Designing a minibinder against a Methylobacterium DUF3168 protein

A tryptophan projects from one of the target's loops, beside strands that carry a patch of isoleucine, leucine and valine bordered by charged side chains. This is the binding site on the target, a DUF3168 domain-containing protein from Methylobacterium, and the binder is a helical minibinder of 94 residues. Nothing here is measured, as every structure and every effect on binding is a computed prediction.

Target sequence: MASRDFSDALTSAAMKALADDPGVAAIVGDRVRDYVEDKPRWPFLRLDPVTVTPWEASCWVGMEAELVIHSFVRADRSSRGVQRLNAAVVAALDEAALPLSEGNLIGLDHRGSTTGPDTAEPASWHGIIRFRALVVEVTD

Starting binder: QDVAGMTLKELAKELKRVLTAILSDKEAREAFTKSPLYNKIIKDYVKLKQVVRAAEESGDGDDDVSEEELATFQEALWEAREWLRRWRRRQRRR

Predicted structure:
């Protein structure tokens, strides 16, 4: 039995959850992306492609994955702006019961957040927020 | 922790915790996915999440869940906890 890859379903559900969350939307509006924009409007979020951790499963249908959210805040002397955005992202996704188009989300758990100045822009900040996801299917 | 005293939200959170623990351990998840409990517990968990989400969307915490459905969710958590407890005991003896 082979592993299933639910990356598209997970990405879509996470983007929708972030876009629909009032705390996140108050900061980034609808600026939640899964691609690198040439001239993005700030502040915004960008999701990395989901990383599926290699998993030895002989008869199991499911995936373990890492979901990484990048946050970007401009024109702020303080890191507090990006830290507030990161907290909103964590509040929206940590332990969230996301409905997936396929697969069943067992858990979505915050694994850590880091922040730092963005090297490409003065007075800009970049956050990295990591989640672990576990998605399964029934074996009928 | 007594299953009978839990709210629907508490049941969902605890069942998530137990399932995550089982499925994060390579050997435990292989054994669990082959057990006769797997499909039942996953289906019950999915339904429980749907009920909890629906209650949150209504905004009143309504417990439209029948006594029979509540017992199903309680049984699912009890079974998952018991499976994990027995699994861990077997591992300590090896």
């Amino acid at each position: 039995m082979a592993s299933r890859d639910f990356s598209d379903a997970l990405t879509s559900a996470a983007m929708k959850a972030l876009a629909d969350d009032p705390g996140v939307a108050a900061i980034v509006g609808d600026r939640v992306r899964d691609y690198v924009e040439d001239k993005p409007r700030w502040p915004f979020l960008r999701l990395d492609p989901v990383t599926v951790t290699p998993w030895e499963a002989s008869c199991w249908v499911g995936m373990e994955a890492e979901l990484v959210i990048h946050s970007f805040v401009r024109a702020d002397r303080s890191s507090r702006g990006v830290q507030r955005l990161n907290a909103a992202v964590v509040a929206a996704l940590d332990e969230a019961a996301l409905p997936l188009s396929e697969g069943n989300l067992i858990g979505l758990d915050h694994r850590g957040s880091t922040t730092g100045p963005d090297t490409a822009e003065p007075a800009s900040w970049h956050g990295i927020i990591r989640f672990r996801a576990l998605v399964v299917e029934v074996t009928d | 922790q007594d299953v009978a005293g839990m709210t629907l939200k508490e049941l969902a959170k605890e069942l998530k915790r137990v399932l995550t623990a089982i499925l994060s351990d390579k050997e435990a998840r292989e054994a669990f996915t082959k057990s006769p409990l797997y499909n039942k517990i996953i289906k019950d968990y999915v339904k429980l999440k749907q009920v909890v989400r629906a209650a949150e969307e209504s905004g009143d915490g309504d417990d439209d869940v029948s006594e029979e459905e509540l017992a199903t969710f309680q049984e699912a958590l009890w079974e998952a906890r018991e499976w994990l407890r027995r699994w861990r005991r077997r591992q300590r003896r090896r």

At the start, binder helix 1 reaches the target's Ile106, Asp109, Arg132 and Leu134. Helix 2 lies against the target loop bearing Trp55 and Trp60, while helix 3 runs along target residues 104 to 106 and 136 to 139. Substitutions always refer to the binder and are made on the working design, the best one so far.

With K26H/I42D/K43M, predicted binding comes out far weaker than for the starting design. Binder Lys26 had formed a salt bridge with target Glu56, while Ile42 and Lys43 rested on the target's Val138, with Ile42 also reaching Val136. The variant has no reliable placement. A carboxylate against valines is a plausible cost, though the lost salt bridge could also matter.

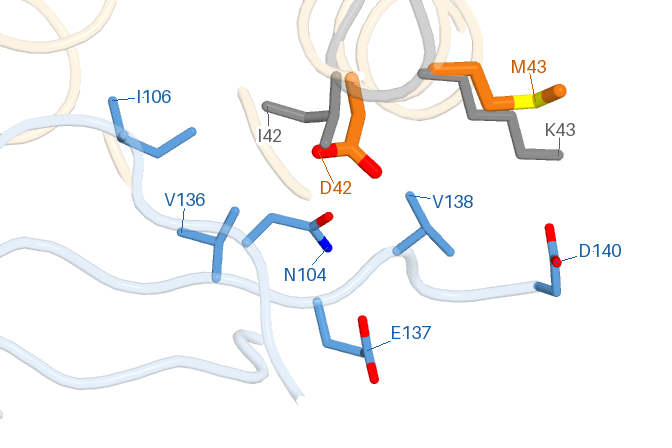
I42D/K43M overlaid on the earlier pose near target Val136 and Val138, with old side chains gray, new ones orange and target residues blue. Throughout, dashed lines are the polar contacts of just the one model drawn; a bond that most other predictions lack is treated as absent in the text.

Once K34R/K43R is made, the binder is expected to grip the target more tightly. On helix 3, position 43 trades packing on target Val138 for a salt bridge with Asp140, plausibly helped by arginine's long reach and broad charged tip. Binder Arg34 makes no lasting contact where lysine grazed target Ser58, and binder Glu30 loses its hydrogen bond to that serine. The pair enters the working design.

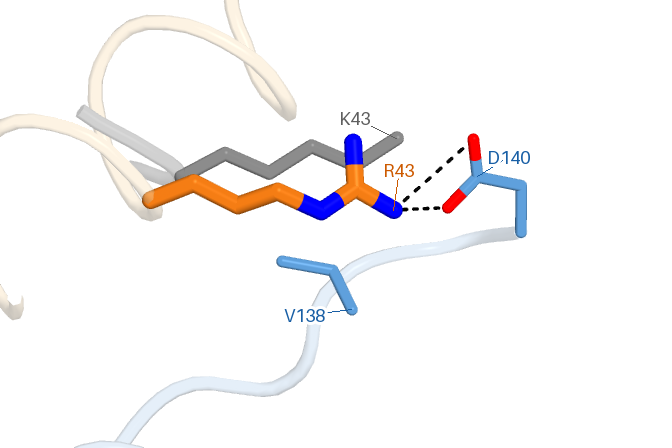
K43R with target Val138 and Asp140.

The binder with L19F/T20A/V46F is a much weaker predicted hit than the working design. Binder Leu19 had packed against target Ile106 and Val46 against Asn104, with Thr20 only skimming the surface. No dependable pose remains. The phenylalanines may be too bulky where aliphatic side chains fitted, although the substitutions cannot be judged separately.

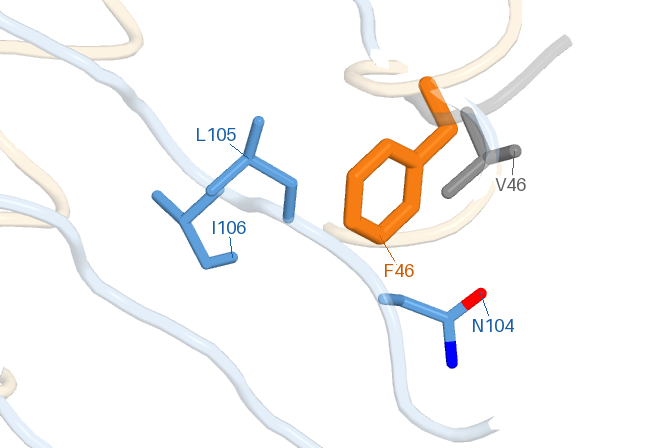
V46F beside target Asn104, Leu105 and Ile106.

As for L23R/K49F, modelled binding suffers badly. Binder Leu23 had leaned on target Ile106, and Lys49 had touched Ala97 and hydrogen-bonded to the Leu105 backbone. Arginine brings charge to a nonpolar contact and phenylalanine cannot donate that bond, either of which could explain why the complex is left undefined.

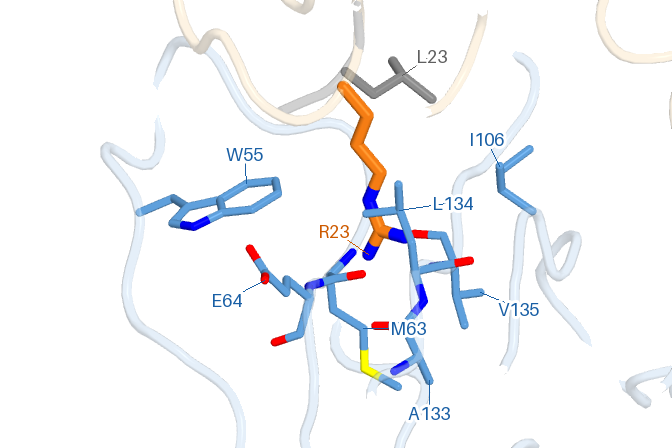
L23R overlaid on the earlier pose near target Trp55, Ile106 and Leu134.

T33V/D60L modifies the binder, and its predicted affinity rises. On helix 2, Thr33 had only brushed the target's Val61 and Thr139, whereas Val33 packs against Trp60. Replacing a hydroxyl with a methyl keeps the shape and should suit an indole ring. Binder position 60, in a loop, has no stable target contact before or after, so its share is unknown. Both substitutions are carried forward.

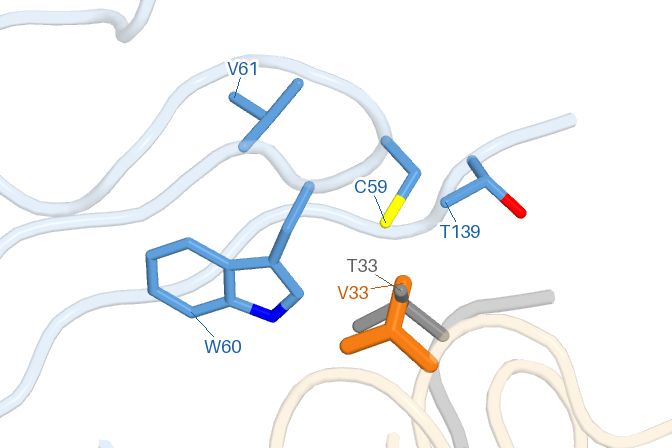
T33V with target Trp60, Val61 and Thr139.

Computed binding strength for the R29E/Y38F variant seems far lower than for the working design. Binder Arg29 had lain across the target's Trp55 and Trp60, and Tyr38 had hydrogen-bonded to the Glu137 backbone while packing on Val138 and Thr139. The placement becomes uncertain. Phenylalanine lacks tyrosine's hydroxyl, and glutamate is probably a poor match for electron-rich rings and the nearby target Glu56.

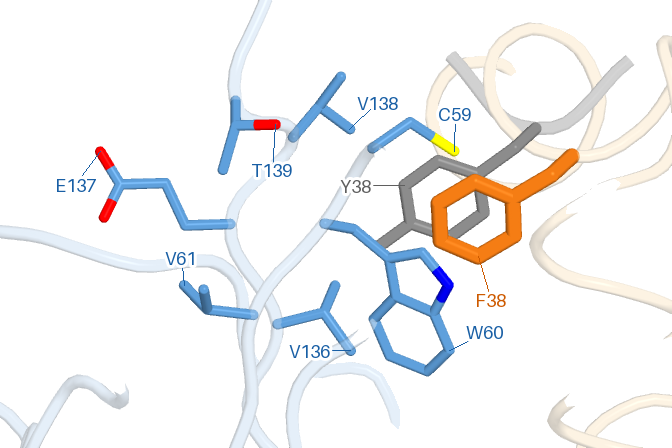
Y38F among target Trp60, Glu137, Val138 and Thr139.

With E30I/Y45W, binding is predicted to be much weaker, and no clear binding mode emerges. Binder Glu30 had scarcely met the target, but Tyr45 both packed on target Ile106 and hydrogen-bonded to its backbone. That makes Y45W the likelier cause, since tryptophan is larger and holds its donor in a different place.

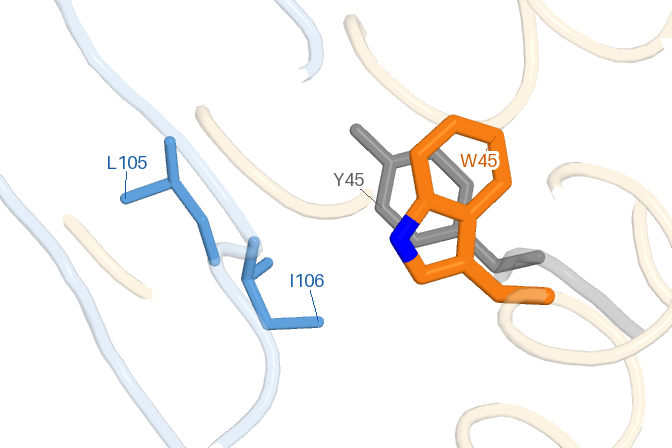
Y45W next to target Leu105 and Ile106.

Once K16L/R29Y/K49I is made, the modelled grip is far looser. Each substitution removes a positive charge facing an acidic target. Binder Lys16 had paired with target Asp109, Arg29 had covered the tryptophans, and Lys49 had bonded to the Leu105 backbone. Leucine and isoleucine cannot replace those polar links, which may be why the binder finds no settled position.

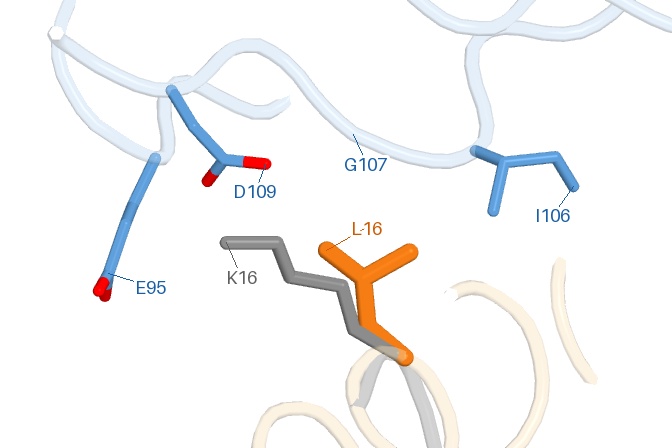
K16L overlaid on the earlier pose near target Gly107 and Asp109.

The binder with K16E/R53H is a far weaker hit in the prediction and cannot be placed with confidence. Glu16 would set a negative charge where lysine had bridged to target Asp109, so repulsion is a reasonable inference. Histidine may also be too short to stand in for binder Arg53, which had bonded to the target's Ala97 backbone and packed on Pro99.

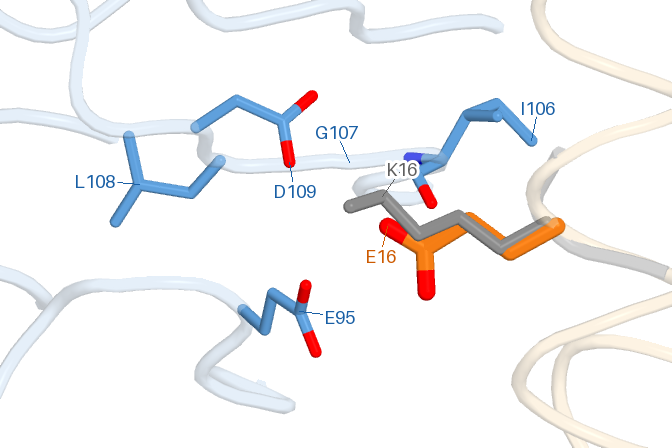
K16E overlaid on the earlier pose near target Glu95, Gly107 and Asp109.

On R34V/I42Y, predicted binding suffers heavily. In the working design, binder Arg34 rests on target Cys59, and Ile42 fits against Val136 and Val138. The variant yields no trustworthy complex. Tyrosine may crowd the valines, though shortening position 34 could contribute too.

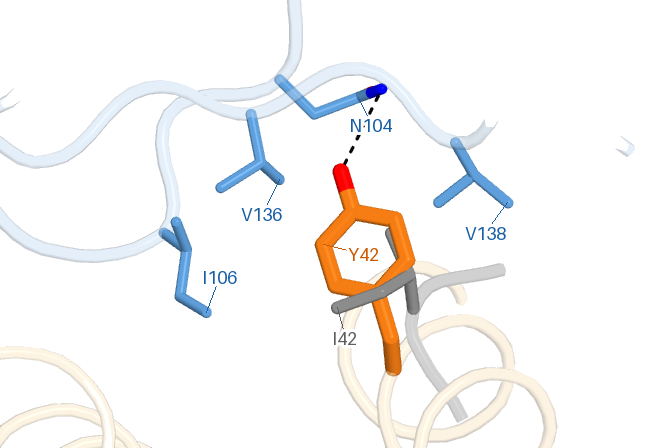
I42Y beside target Asn104, Val136 and Val138.

Through T20V/Y45H, the computed affinity falls sharply. Binder Thr20 had packed on target Leu134 and Tyr45 on Ile106, but neither replacement keeps a steady contact. The binder moves, losing Leu23's packing on target Ile106, Ser24's hydrogen bond to Arg132 and Lys26's salt bridge to Glu56. Histidine may fail to span the distance to the backbone that tyrosine reached.

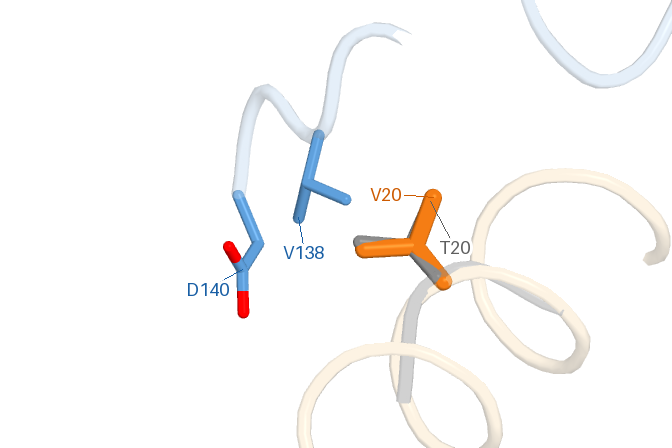
T20V near target Val138 and Asp140, with the old binder overlaid on the new pose.

Predicted binding strength for I42V/V46L seems lower than for the working design. Binder Val42 keeps target Val138 but no longer reaches Val136, while Leu46 still packs on Asn104. Binder Arg34 gains a hydrogen bond to target Ser58, but Lys26's packing on Glu56, Tyr38's on Thr139 and Asn39's bond to Asp140 are lost. Isoleucine's extra carbon appears useful, although the larger Leu46 might also disturb helix 3.

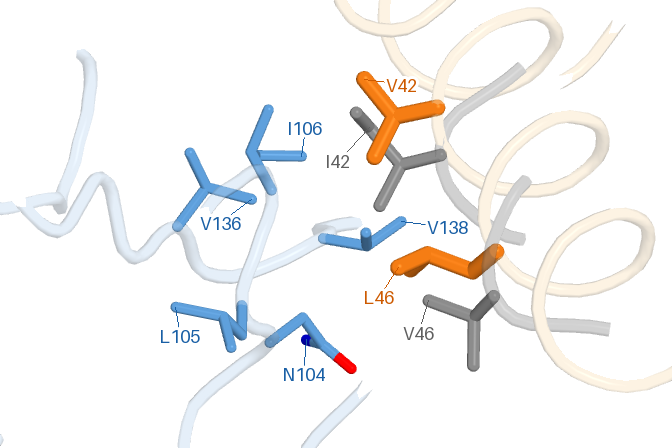
I42V/V46L with target Asn104, Val136 and Val138.

With L19A/R43K, modelled binding comes out much weaker. Binder Ala19 loses the contact leucine made with target Ile106, and Lys43 stays on Val138 without bridging to Asp140. Also gone are binder Leu23's packing on Ile106, Lys26's salt bridge to Glu56 and Asn39's bond to Asp140. The small alanine plausibly leaves helix 1 poorly supported, compounding the loss at position 43.

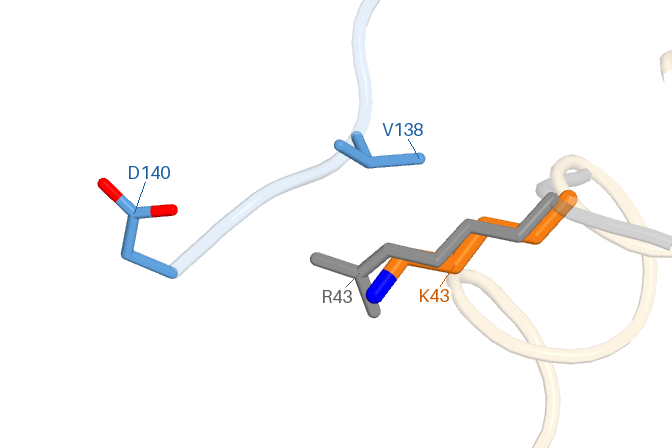
R43K with target Val138 and Asp140.

Once L23K/R34V is made, the binder is expected to hold far more loosely, and its orientation is unresolved. Lysine puts a charge where binder Leu23 met target Ile106, and valine replaces the arginine that lay on Cys59. Both charged replacements at 23 accompany large losses, but so do both appearances of R34V, leaving the cause open.

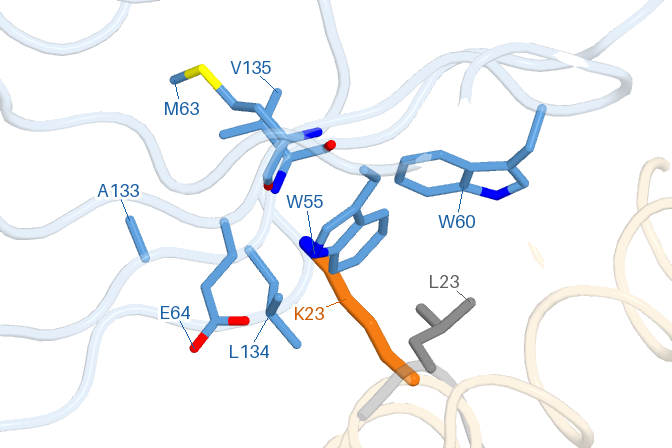
L23K overlaid on the earlier pose near target Trp55, Trp60 and Leu134.

The binder with L23Y/V33M is a much weaker computed hit, with no convincing pose. Binder Leu23 on target Ile106 and Val33 on Trp60 both give way to longer side chains. Neither replacement is charged, so this result suggests that size and shape matter at these nonpolar contacts.

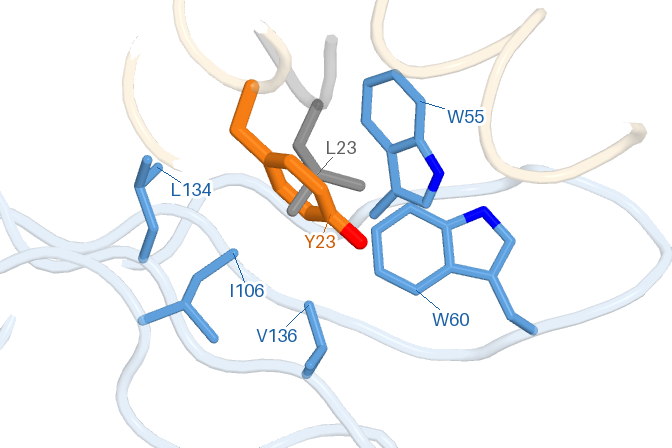
L23Y among target Trp55, Trp60, Ile106 and Leu134.

In the case of Y38Q/Y45M, predicted binding suffers greatly. The binder's tyrosines had bonded to the target backbone at Glu137 and Ile106. Now Gln38 bonds to Trp60 and Met45 only grazes Ile106. The binder slides, bringing Lys16 to target Ile106, Val33 to Ala57 and Asn39 to Ser58, while Leu23 leaves Ile106 and Lys26 leaves Glu56. The tyrosines seem to fix its alignment.

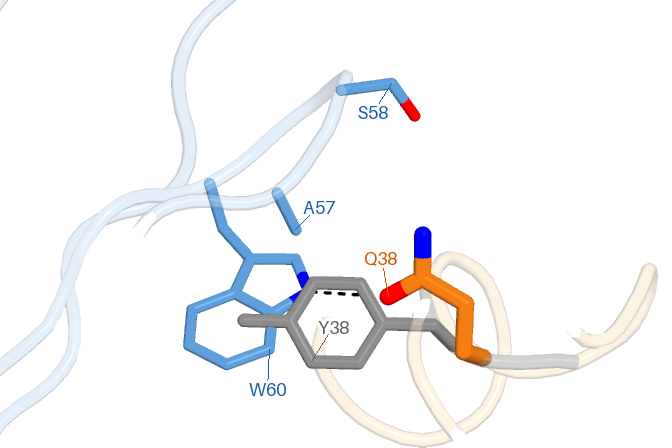
Y38Q near target Ala57, Ser58 and Trp60, with the old binder overlaid on the new pose.

K16I/Y45A alters the binder, and its modelled affinity drops steeply. Isoleucine cannot form binder Lys16's salt bridge with target Asp109, and alanine offers neither the ring nor the hydroxyl that Tyr45 presented to Ile106. Losing these neighboring holds together may explain why the binder has no well-defined placement.

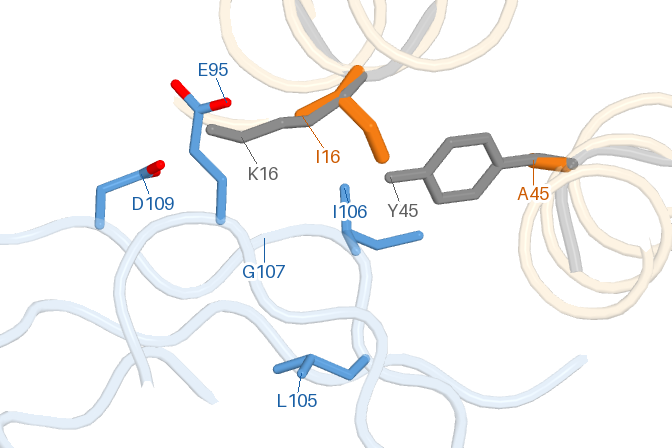
K16I/Y45A overlaid on the earlier pose near target Ile106 and Asp109.

Binding for the R29N/R43I/R53L variant is predicted to be weaker than for the working design. Binder Asn29 keeps target Trp55 but not Trp60, and Ile43 keeps Val138 without the Asp140 salt bridge. Leu53 packs on Ala97 in place of arginine's backbone bond and Pro99 contact, and binder Asn39 lets go of Asp140. Shorter, neutral side chains apparently preserve only part of what the arginines supplied.

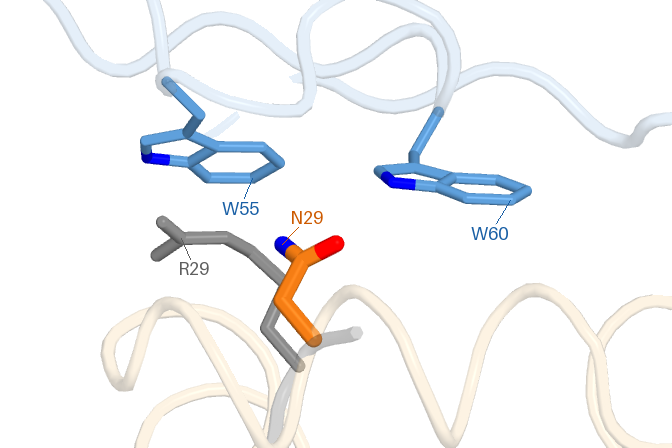
R29N with target Trp55 and Trp60.

With T20E/S24L/R53K, predicted binding comes out stronger. Binder Glu20 gives up threonine's packing on target Leu134 for a salt bridge with Arg132, despite lying close to the like-charged Asp109. Leu24 makes the opposite trade, leaving serine's hydrogen bond to Arg132 to pack on Leu134. Binder Lys53 rests on target Ala97 without arginine's backbone bond, and Lys49 loses its bond to Leu105. The exchange of partners on helix 1 plausibly outweighs these costs, and all three substitutions are kept.

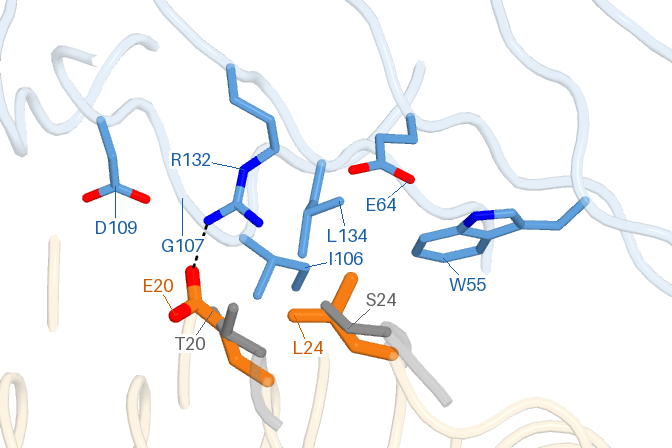
T20E/S24L with target Asp109, Arg132 and Leu134.

This last design is the best overall. It carries T20E/S24L/T33V/K34R/K43R/R53K/D60L, has a confidently modelled interface and is predicted to bind far better than the start.

Final binder: QDVAGMTLKELAKELKRVLEAILLDKEAREAFVRSPLYNKIIRDYVKLKQVVKAAEESGLGDDDVSEEELATFQEALWEAREWLRRWRRRQRRR

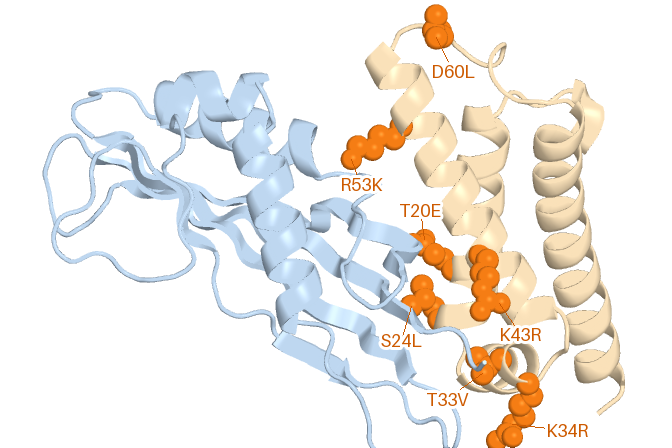
The final complex, with the target pale blue, the binder pale orange and side chains that differ from the start as orange spheres.

The predictions favor a binder that covers the target's nonpolar surface with closely fitting aliphatic side chains: Leu23 at target Ile106, Leu24 at Leu134, Val33 at Trp60, Ile42 at Val136 and Val138, and Val46 at Asn104, with Leu19 also retained. They favor tyrosines at binder positions 38 and 45, which combine packing with hydrogen bonds to the target backbone at Glu137 and Ile106, supported by Asn39 at target Thr139 and Asp140.

Around that core, the preferred binder charges complement the target, with Lys16 facing Asp109, Arg43 facing Asp140 and Glu20 facing Arg132. Long basic side chains also suit the edges, where binder Arg29 lies on the tryptophans, Lys26 and Arg34 meet target Glu56 and Ser58, and Lys49 and Lys53 meet Ala97. The predictions argue against charge at binder positions 23 or 42, aromatic bulk at 19, 23, 42 or 46, shrinking 19 or 42, replacing either tyrosine, and removing the positive charge at 16, 29 or 43. Every design combines substitutions, so each preference at a single position remains an inference.